Interviewer: Which surface of the target does this antibody cover?

Designer: It covers a patch of short helical stretches and connecting loops on L-ribulose-5-phosphate 3-epimerase from Caudoviricetes. The structures and changes in binding we discuss are all computed predictions, not laboratory measurements.

Interviewer: The target sequence is: MEIKEFIFINKSKINARLENALNSLDFHYNVNDVYKINKSHFRTIRNVGNYTIDLFFKLREEMPKEKTDSVVDYVVNQFKERSKRGIEKYGTTLQENNTDDFLQHFKEELMDAILYIQKLQSMKK

The starting antibody Fv, numbered sequentially along each chain, is: VH: QVQLVQSGAEVKKPGASVKVSCKASGYTFTEYILNWVRQAPGQGLEWMGLIAPDLGKTNYAQKLQGRVTMTTDTSTSTAYMELRSLRSDDTAVYYCAREDDLGFFDYWGQGTLVTVSS VL: DIQMTQSPSSLSASVGDRVTITCKASQNIYSYVGWYQQKPGKAPKRLIYSASTLSSGVPSRFSGSGSGTEFTLTISNLQPEDFATYYCQQIHSYPWTFGQGTKLEIK

Predicted starting complex, target first:
């Protein structure tokens, strides 16, 4: 969950001190996922004491556990399987592959997805 | 068994610097924040600052800003506090202390006496 | 800065007595208070955290109470090993601050 989303959801419970602290973490640590924030991140902010830190972690713990969408889980697993097969077949990860045109590759995948949707729509009776 | 073992006593002249070490054992060094606290003879406790070993980031008491540097060596699980431009009123016992998960100081080093005299 | 004011500065008591040490904060600090015992030549030892929670290994004759701005440390059935200096500490907001200490002496 992104910091901006967390602030929006908790706007009525969060004070200006915590909001400002969270926004400054994005600038200083390039941390945008609230679940990767730890206590040490806040320790660098001079006007943030344990009250404000504890407020953040209380609000994070009170967030509804993410209800997993089975469709989303299926797609996430498909991405993991594609990465695994790519490593097995080509011996490289996406991060290490600097020879592919990833923008063009992504465009082609989107075009394929649109074609599949069009075919499915044409099959409705 | 968490243990914080500090370097030995030091005698310094005004204008010099001192660097006190605090070697940690019995826990994962990078998971806990370390604080430095000093105590002048016959006096109370004064917070000097802290260091987060995982980030190498510090927060110093405003009174000491510009004279103090806190560092860590994660490969040896050791924290350091350097105080520069020493004055006679810097004579004190210097302690390192570990924060628990709630922020209270659960373990303290044995203390390092630093005496500043001409 | 949050000022922590302890009272009394010192007191004398006998073995078996009940003593109370008070710490007053200059603003609401909820329960962000710890209590420490220090014997001469030794590092402080934590007795109480979060105003009232007893640290592991600390005898039950020690207790803490209070919230907001006023906090107390109570020692019942005072023992010879309890003669020491006691400090309160706030960790609500930077800088962390301590009370000036209360020296407990044997009568």
């Amino acid at each position: 969950m992104e910091i901006k989303e967390f602030i929006f959801i908790n706007k009525s419970k969060i004070n200006a001190r915590l909001e400002n602290a969270l926004n400054s973490l994005d600038f200083h640590y390039n941390v945008n996922d609230v679940y990767k924030i730890n206590k040490s991140h806040f320790r660098t902010i001079r006007n943030v004491g344990n009250y404000t830190i504890d407020l953040f972690f209380k609000l994070r713990e009170e967030m509804p556990k993410e209800k997993t969408d089975s469709v989303v889980d299926y797609v996430v697993n498909q991405f993991k399987e594609r990465s695994k097969r790519g490593i097995e077949k080509y011996g490289t990860t996406l991060q290490e592959n600097n020879t592919d045109d990833f923008l063009q590759h992504f465009k082609e995948e989107l075009m394929d997805a649109i074609l599949y949707i069009q075919k499915l729509q044409s099959m409705k009776k | 068994q968490v243990q914080l073992v500090q370097s030995g006593a030091e005698v310094k002249k005004p204008g010099a610097s001192v660097k006190v070490s605090c070697k940690a054992s019995g826990y994962t060094f990078t998971e806990y924040i370390l604080n430095w606290v000093r105590q002048a003879p016959g006096q109370g406790l004064e917070w000097m600052g802290l260091i987060a070993p995982d980030l190498g980031k510090t927060n110093y008491a405003q009174k000491l800003q510009g004279r103090v540097t806190m560092t860590t060596d994660t490969s040896t699980s050791t924290a350091y506090m350097e105080l520069r431009s020493l004055r006679s009123d810097d004579t004190a016992v210097y302690y390192c202390a570990r924060e628990d998960d709630l922020g209270f100081f659960d373990y303290w080093g044995q203390g390092t006496l630093v005496t500043v005299s001409s | 800065d949050i000022q922590m004011t302890q009272s009394p500065s010192s007191l004398s008591a006998s073995v078996g007595d009940r003593v109370t040490i008070t710490c007053k904060a200059s603003q609401n600090i909820y329960s962000y208070v710890g209590w420490y015992q220090q014997k001469p030549g030794k590092a402080p030892k934590r007795l109480i955290y979060s105003a009232s929670t007893l640290s592991s290994g600390v005898p039950s004759r020690f207790s803490g109470s209070g919230s907001g701005t006023e906090f107390t440390l109570t020692i019942s059935n005072l023992q010879p090993e309890d003669f020491a200096t006691y400090y309160c500490q706030q960790i609500h907001s930077y800088p962390w601050t301590f009370g000036q200490g209360t020296k407990l002496e044997i009568k």

What does I to N at light-chain position 91, in CDR-L3, do?

Designer: Computed binding stays about the same. Light-chain I91 hydrogen-bonds to target N50 through its backbone, which asparagine could also do, but the mutant's placement is too uncertain to confirm that. The parent sequence, meaning the best design so far, is unchanged.

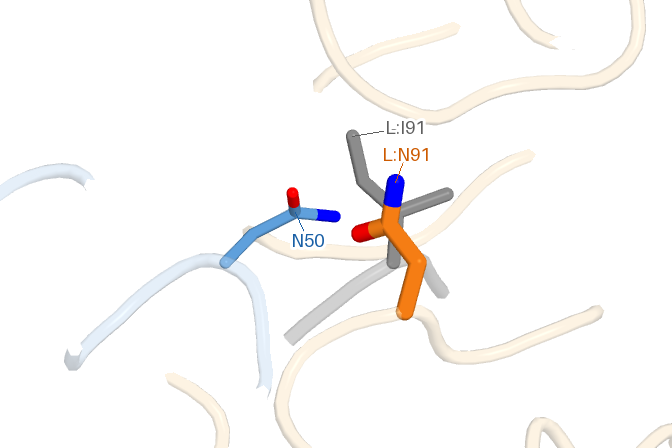
I to N at light-chain position 91 is shown with target N50, with the old side chain gray, the new one orange and the target blue. In every panel, a dashed line is a polar contact in that particular model; the discussion ignores those that don't recur across predictions.

Interviewer: And D to I at heavy-chain position 54, in CDR-H2?

Designer: Predicted affinity decreases, so aspartate stays. It hydrogen-bonds to target S40, which an isoleucine side chain cannot do. That loss is a plausible cause, though the mutant has no reliable modelled position.

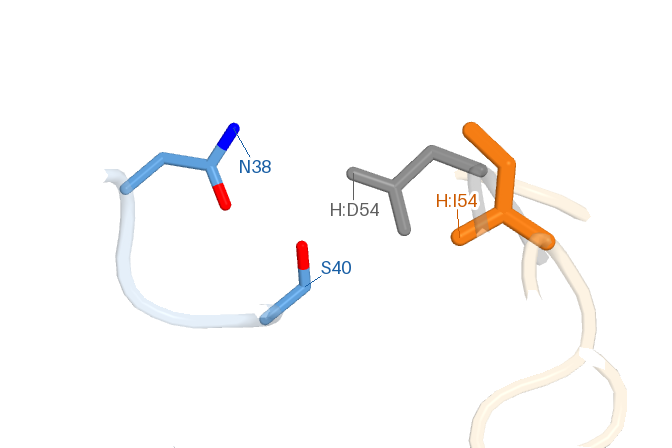
D to I at heavy-chain position 54 is shown with target N38 and S40.

Interviewer: What about Y to Q at light-chain position 94, in CDR-L3?

Designer: Computed binding goes up, and this mutant becomes the parent sequence. The tyrosine rests against target V48, whereas glutamine hydrogen-bonds to the backbone of target R43. Light-chain W96 also settles against that arginine, while heavy-chain N59 loses its bond to the arginine's backbone. A slimmer, flexible polar side chain may suit this exposed backbone better than a ring.

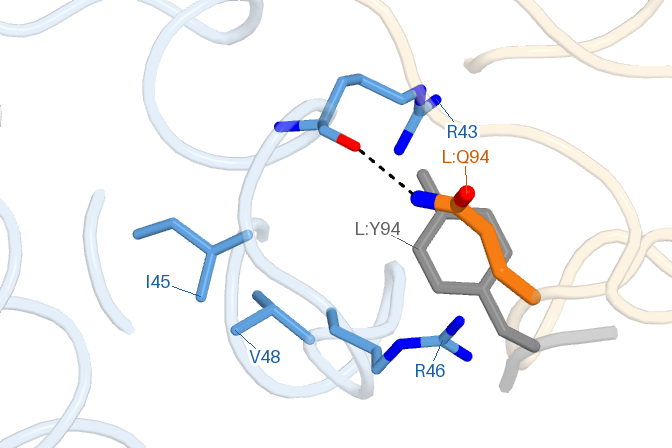
Y to Q at light-chain position 94 appears beside target R43, I45, R46 and V48.

Interviewer: How does E to D at heavy-chain position 99, in CDR-H3, fare?

Designer: The predicted effect is negative, and glutamate is retained. Both acids form a salt bridge with target R43, but aspartate no longer lies against it, and neither does light-chain W96. Being one carbon shorter seems to preserve the charge pairing while loosening the fit.

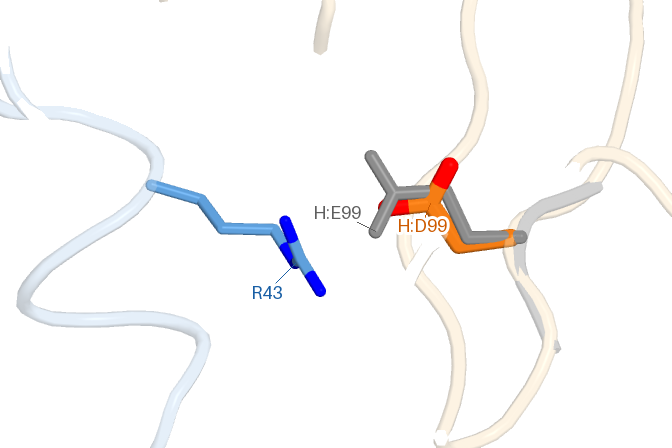
E to D at heavy-chain position 99 is shown with target R43, with the old binder laid onto the new pose.

Interviewer: What happens with I to K at heavy-chain position 33, in CDR-H1?

Designer: Predicted affinity decreases sharply, so isoleucine stays. It sits against target K39 and R43, and lysine would probably bring a repelling positive charge to them. That is an inference, since the mutant cannot be placed with confidence.

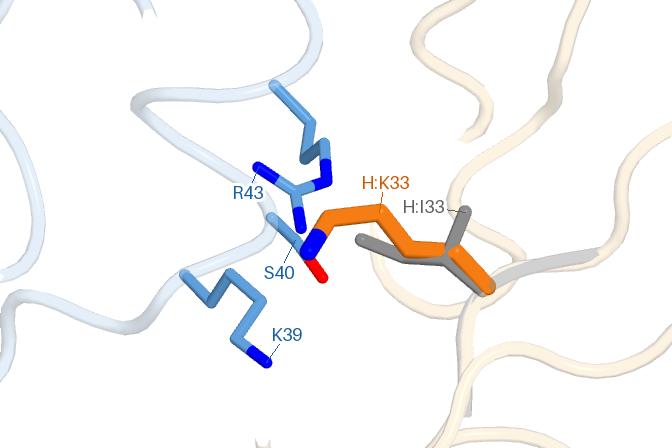
I to K at heavy-chain position 33 is shown with target K39, S40 and R43, with the mutant laid onto the earlier design's pose.

Interviewer: And G to S at heavy-chain position 103, in CDR-H3?

Designer: This mutation is predicted to boost binding, and it joins the parent sequence. Glycine only grazes target K39 and R43, while serine hydrogen-bonds to both and to target N50. Heavy-chain E99 gains a salt bridge with target K39, as heavy-chain D101 loses its backbone bond to that lysine. A small hydroxyl group appears to fill a polar gap.

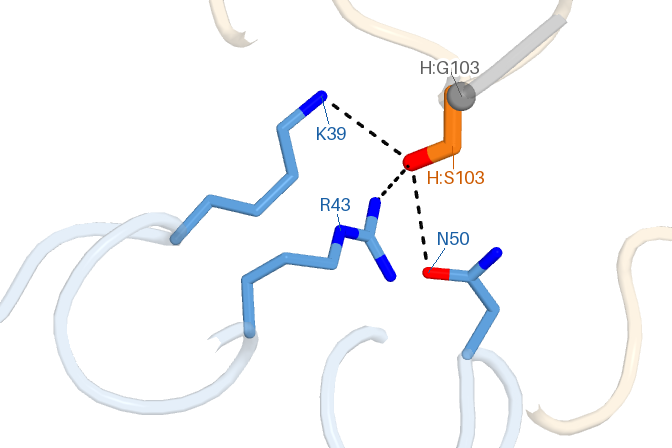
G to S at heavy-chain position 103 appears with target K39, R43 and N50, with the old binder laid onto the new pose.

Interviewer: What about D to N at heavy-chain position 101, in the same loop?

Designer: The predicted effect is neutral, and the mutation is left out. Either residue merely brushes target K39, so this negative charge seems to contribute little.

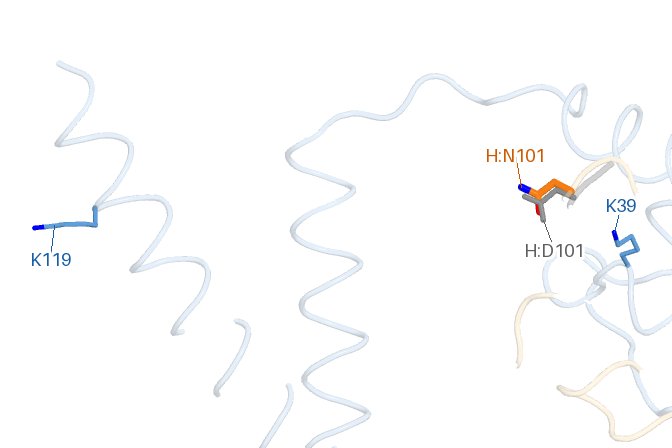
D to N at heavy-chain position 101 is shown with target K39 and K119.

Interviewer: What does Y to R at light-chain position 32, in CDR-L1, do?

Designer: Computed binding goes down steeply, and tyrosine stays. It nestles against target N50, Y51 and D54 and hydrogen-bonds to that aspartate. Arginine could in principle pair with the acid, but no dependable arrangement emerges. It probably cannot reproduce the ring's fit.

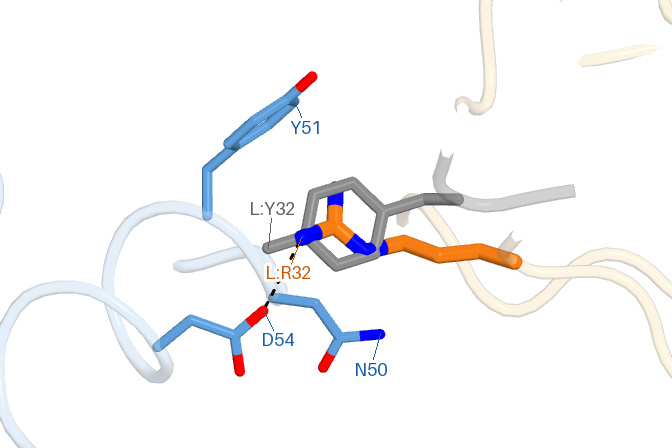
Y to R at light-chain position 32 appears beside target N50, Y51 and D54.

Interviewer: And T to I at heavy-chain position 28, in CDR-H1?

Designer: Predicted affinity is essentially unchanged, so the parent sequence keeps threonine. Neither residue makes a lasting contact with the target, which fits a position outside the interface.

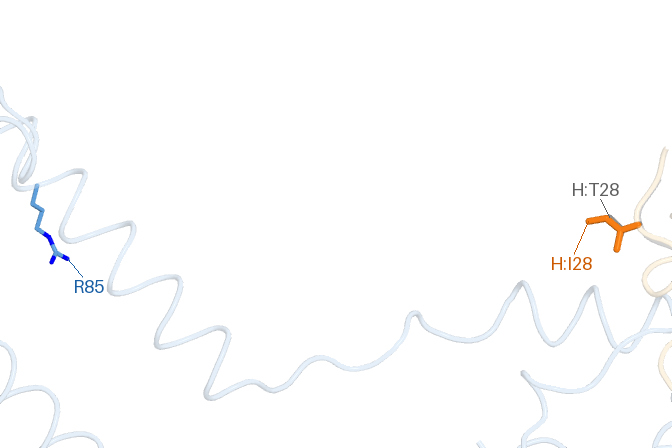
T to I at heavy-chain position 28 is shown with target R85.

Interviewer: What does E to D at heavy-chain position 99 do now that heavy-chain S103 is present?

Designer: It is predicted to diminish binding greatly, and glutamate again stays. Heavy-chain E99 now forms salt bridges with both target K39 and R43. The mutant's placement is uncertain, but a shorter acid may be unable to reach both, which could explain the larger penalty.

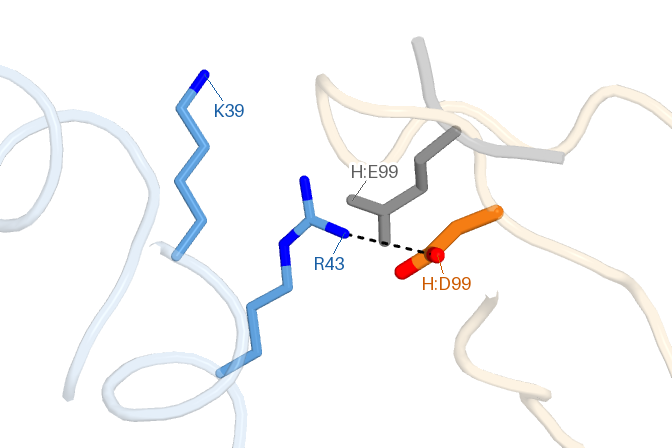
E to D at heavy-chain position 99 appears with target K39 and R43.

Interviewer: How about Y to A at light-chain position 32?

Designer: The predicted effect is strongly negative, so the mutation is dropped. Alanine has neither the ring that lies against target N50, Y51 and D54 nor the hydroxyl for bonding to the aspartate. There is no trustworthy structure for it, but together with the arginine result, this suggests that tyrosine's particular shape and chemistry matter.

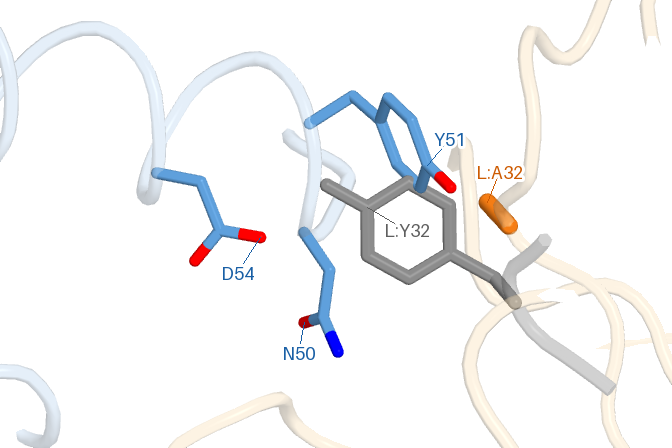
Y to A at light-chain position 32 is shown with target N50, Y51 and D54.

Interviewer: What comes of T to G at heavy-chain position 58, in CDR-H2?

Designer: Predicted affinity increases, making this the new parent sequence. Both residues only skim target T44, so the local contact does not explain the gain. In the framework, heavy-chain Q65 regains a hydrogen bond to target R46 that the starting design also has. Glycine may let the backbone adjust, but that is tentative.

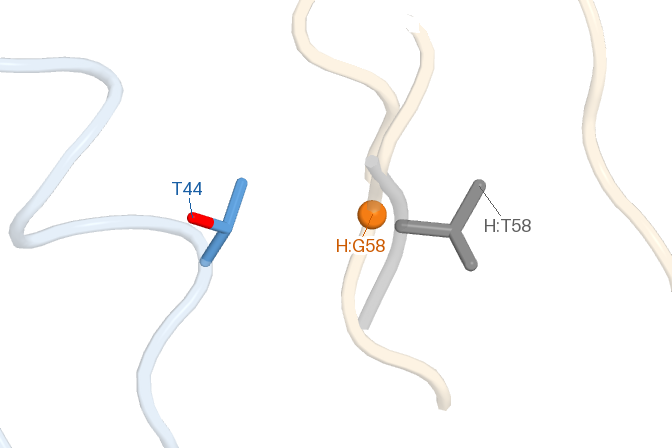
T to G at heavy-chain position 58 appears beside target T44.

Interviewer: And next door, N to M at heavy-chain position 59?

Designer: Computed binding holds roughly level, and asparagine stays. In the current parent sequence, it again hydrogen-bonds to the backbone of target R43, and it touches target T44. Methionine gives up that bond and lies along target T44, I45 and R46, apparently an even trade.

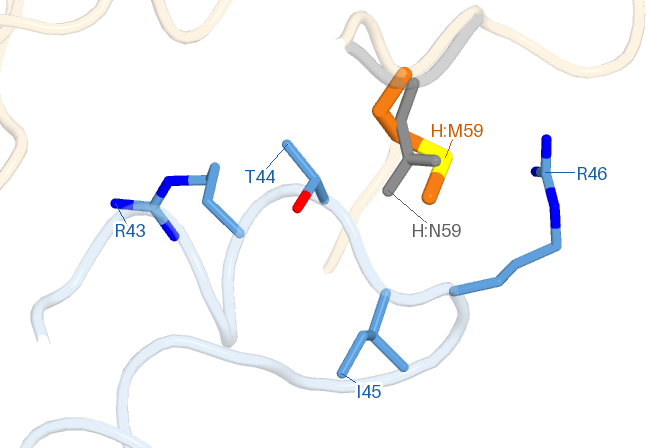
N to M at heavy-chain position 59 is shown with target R43, T44, I45 and R46.

Interviewer: What about K to Y at heavy-chain position 57, also in CDR-H2?

Designer: Computed binding goes down, so lysine is kept. It rests on target Y29 and T44, which tyrosine hardly reaches. Heavy-chain L55 also loses contact with target Y29, and heavy-chain Q65 loses its bond to target R46. A rigid ring may follow this surface less well than a flexible chain.

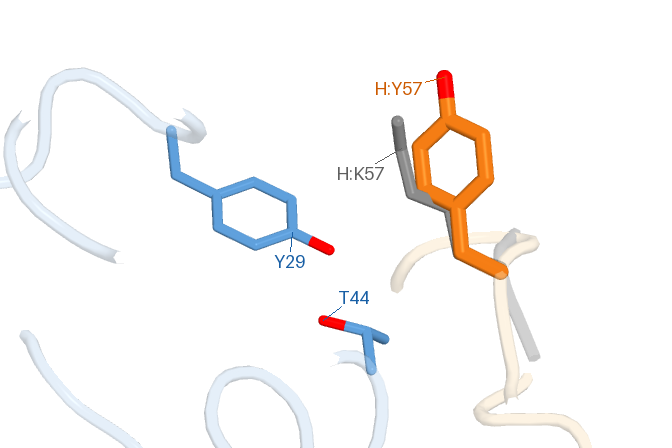
K to Y at heavy-chain position 57 appears with target Y29 and T44.

Interviewer: How does S to R at heavy-chain position 103 fare?

Designer: Predicted affinity decreases by a wide margin, and serine remains. Arginine keeps a hydrogen bond to target N50, touches target I53 and forms a salt bridge with target D54. However, it loses serine's bonds to target K39 and R43 and presses a positive charge against the latter. Heavy-chain E99 and D100 lose their links to target K39, as does heavy-chain Y60 to target R46. Repulsion and crowding likely outweigh the new contacts.

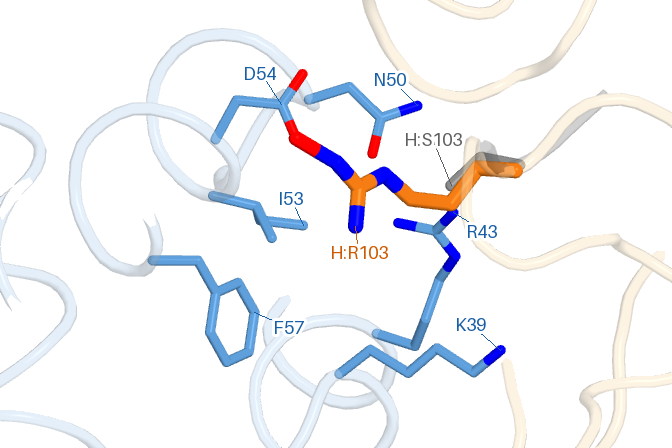
S to R at heavy-chain position 103 is shown with target K39, R43, N50, I53, D54 and F57.

Interviewer: And L to Y at heavy-chain position 55, in CDR-H2?

Designer: That is predicted to diminish binding severely, so leucine stays. Leucine fits against target Y29, S40 and H41. Tyrosine keeps the latter two and hydrogen-bonds to target N38 and H41, while light-chain H92 gains contact with target Y51. But heavy-chain D54, N59 and Y60 lose their bonds to target N38, R43 and R46, respectively. The larger ring may push the loop out of place.

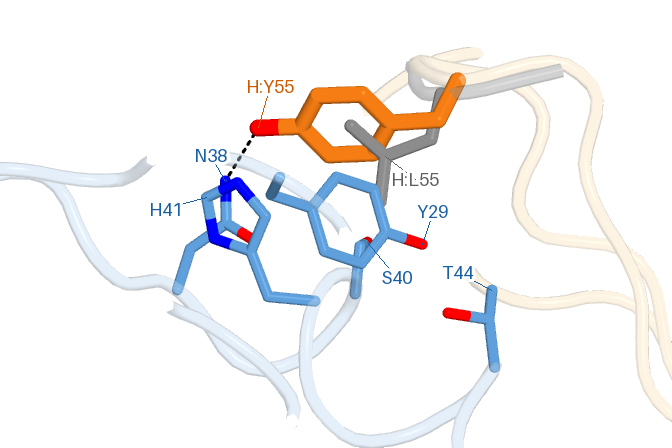
L to Y at heavy-chain position 55 appears with target Y29, N38, S40, H41 and T44.

Interviewer: Which design is best overall?

Designer: It combines Y to Q at light-chain position 94, G to S at heavy-chain position 103 and T to G at heavy-chain position 58. Its predicted affinity increases greatly over the start, and its modelled interface is moderately confident.

Its sequence is: VH: QVQLVQSGAEVKKPGASVKVSCKASGYTFTEYILNWVRQAPGQGLEWMGLIAPDLGKGNYAQKLQGRVTMTTDTSTSTAYMELRSLRSDDTAVYYCAREDDLSFFDYWGQGTLVTVSS VL: DIQMTQSPSSLSASVGDRVTITCKASQNIYSYVGWYQQKPGKAPKRLIYSASTLSSGVPSRFSGSGSGTEFTLTISNLQPEDFATYYCQQIHSQPWTFGQGTKLEIK

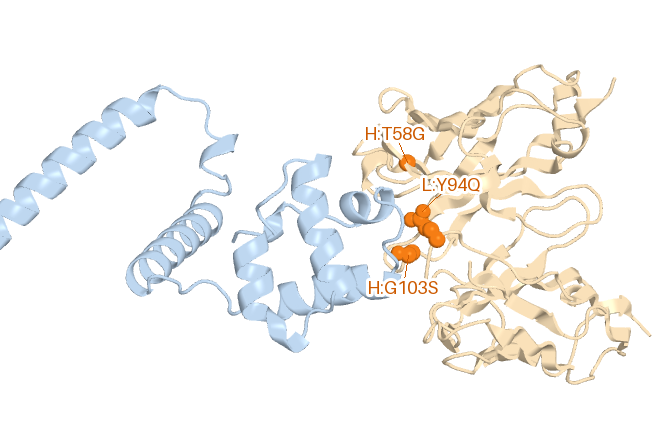
The whole final complex shows the target in pale blue, the binder in pale orange and the side chains that differ from the start as orange spheres.

Interviewer: What does this target want from a binder?

Designer: Around target K39 and R43, the predictions favor an acid with glutamate's reach at heavy-chain position 99, a small hydrogen-bonding serine at heavy-chain position 103 and nonpolar isoleucine at heavy-chain position 33. On the light chain, they favor glutamine at position 94 for the backbone of target R43, and tyrosine at position 32 against target N50, Y51 and D54. Along target Y29, S40 and T44, they favor heavy-chain D54 for hydrogen bonding, L55 and K57 for close fit, and G58 for less clear reasons.

They argue against positive charge near target K39 and R43, shortening heavy-chain E99, replacing light-chain Y32, and tyrosine's bulk at heavy-chain positions 55 and 57. A new hydrogen bond or salt bridge has to be weighed against the contacts it displaces.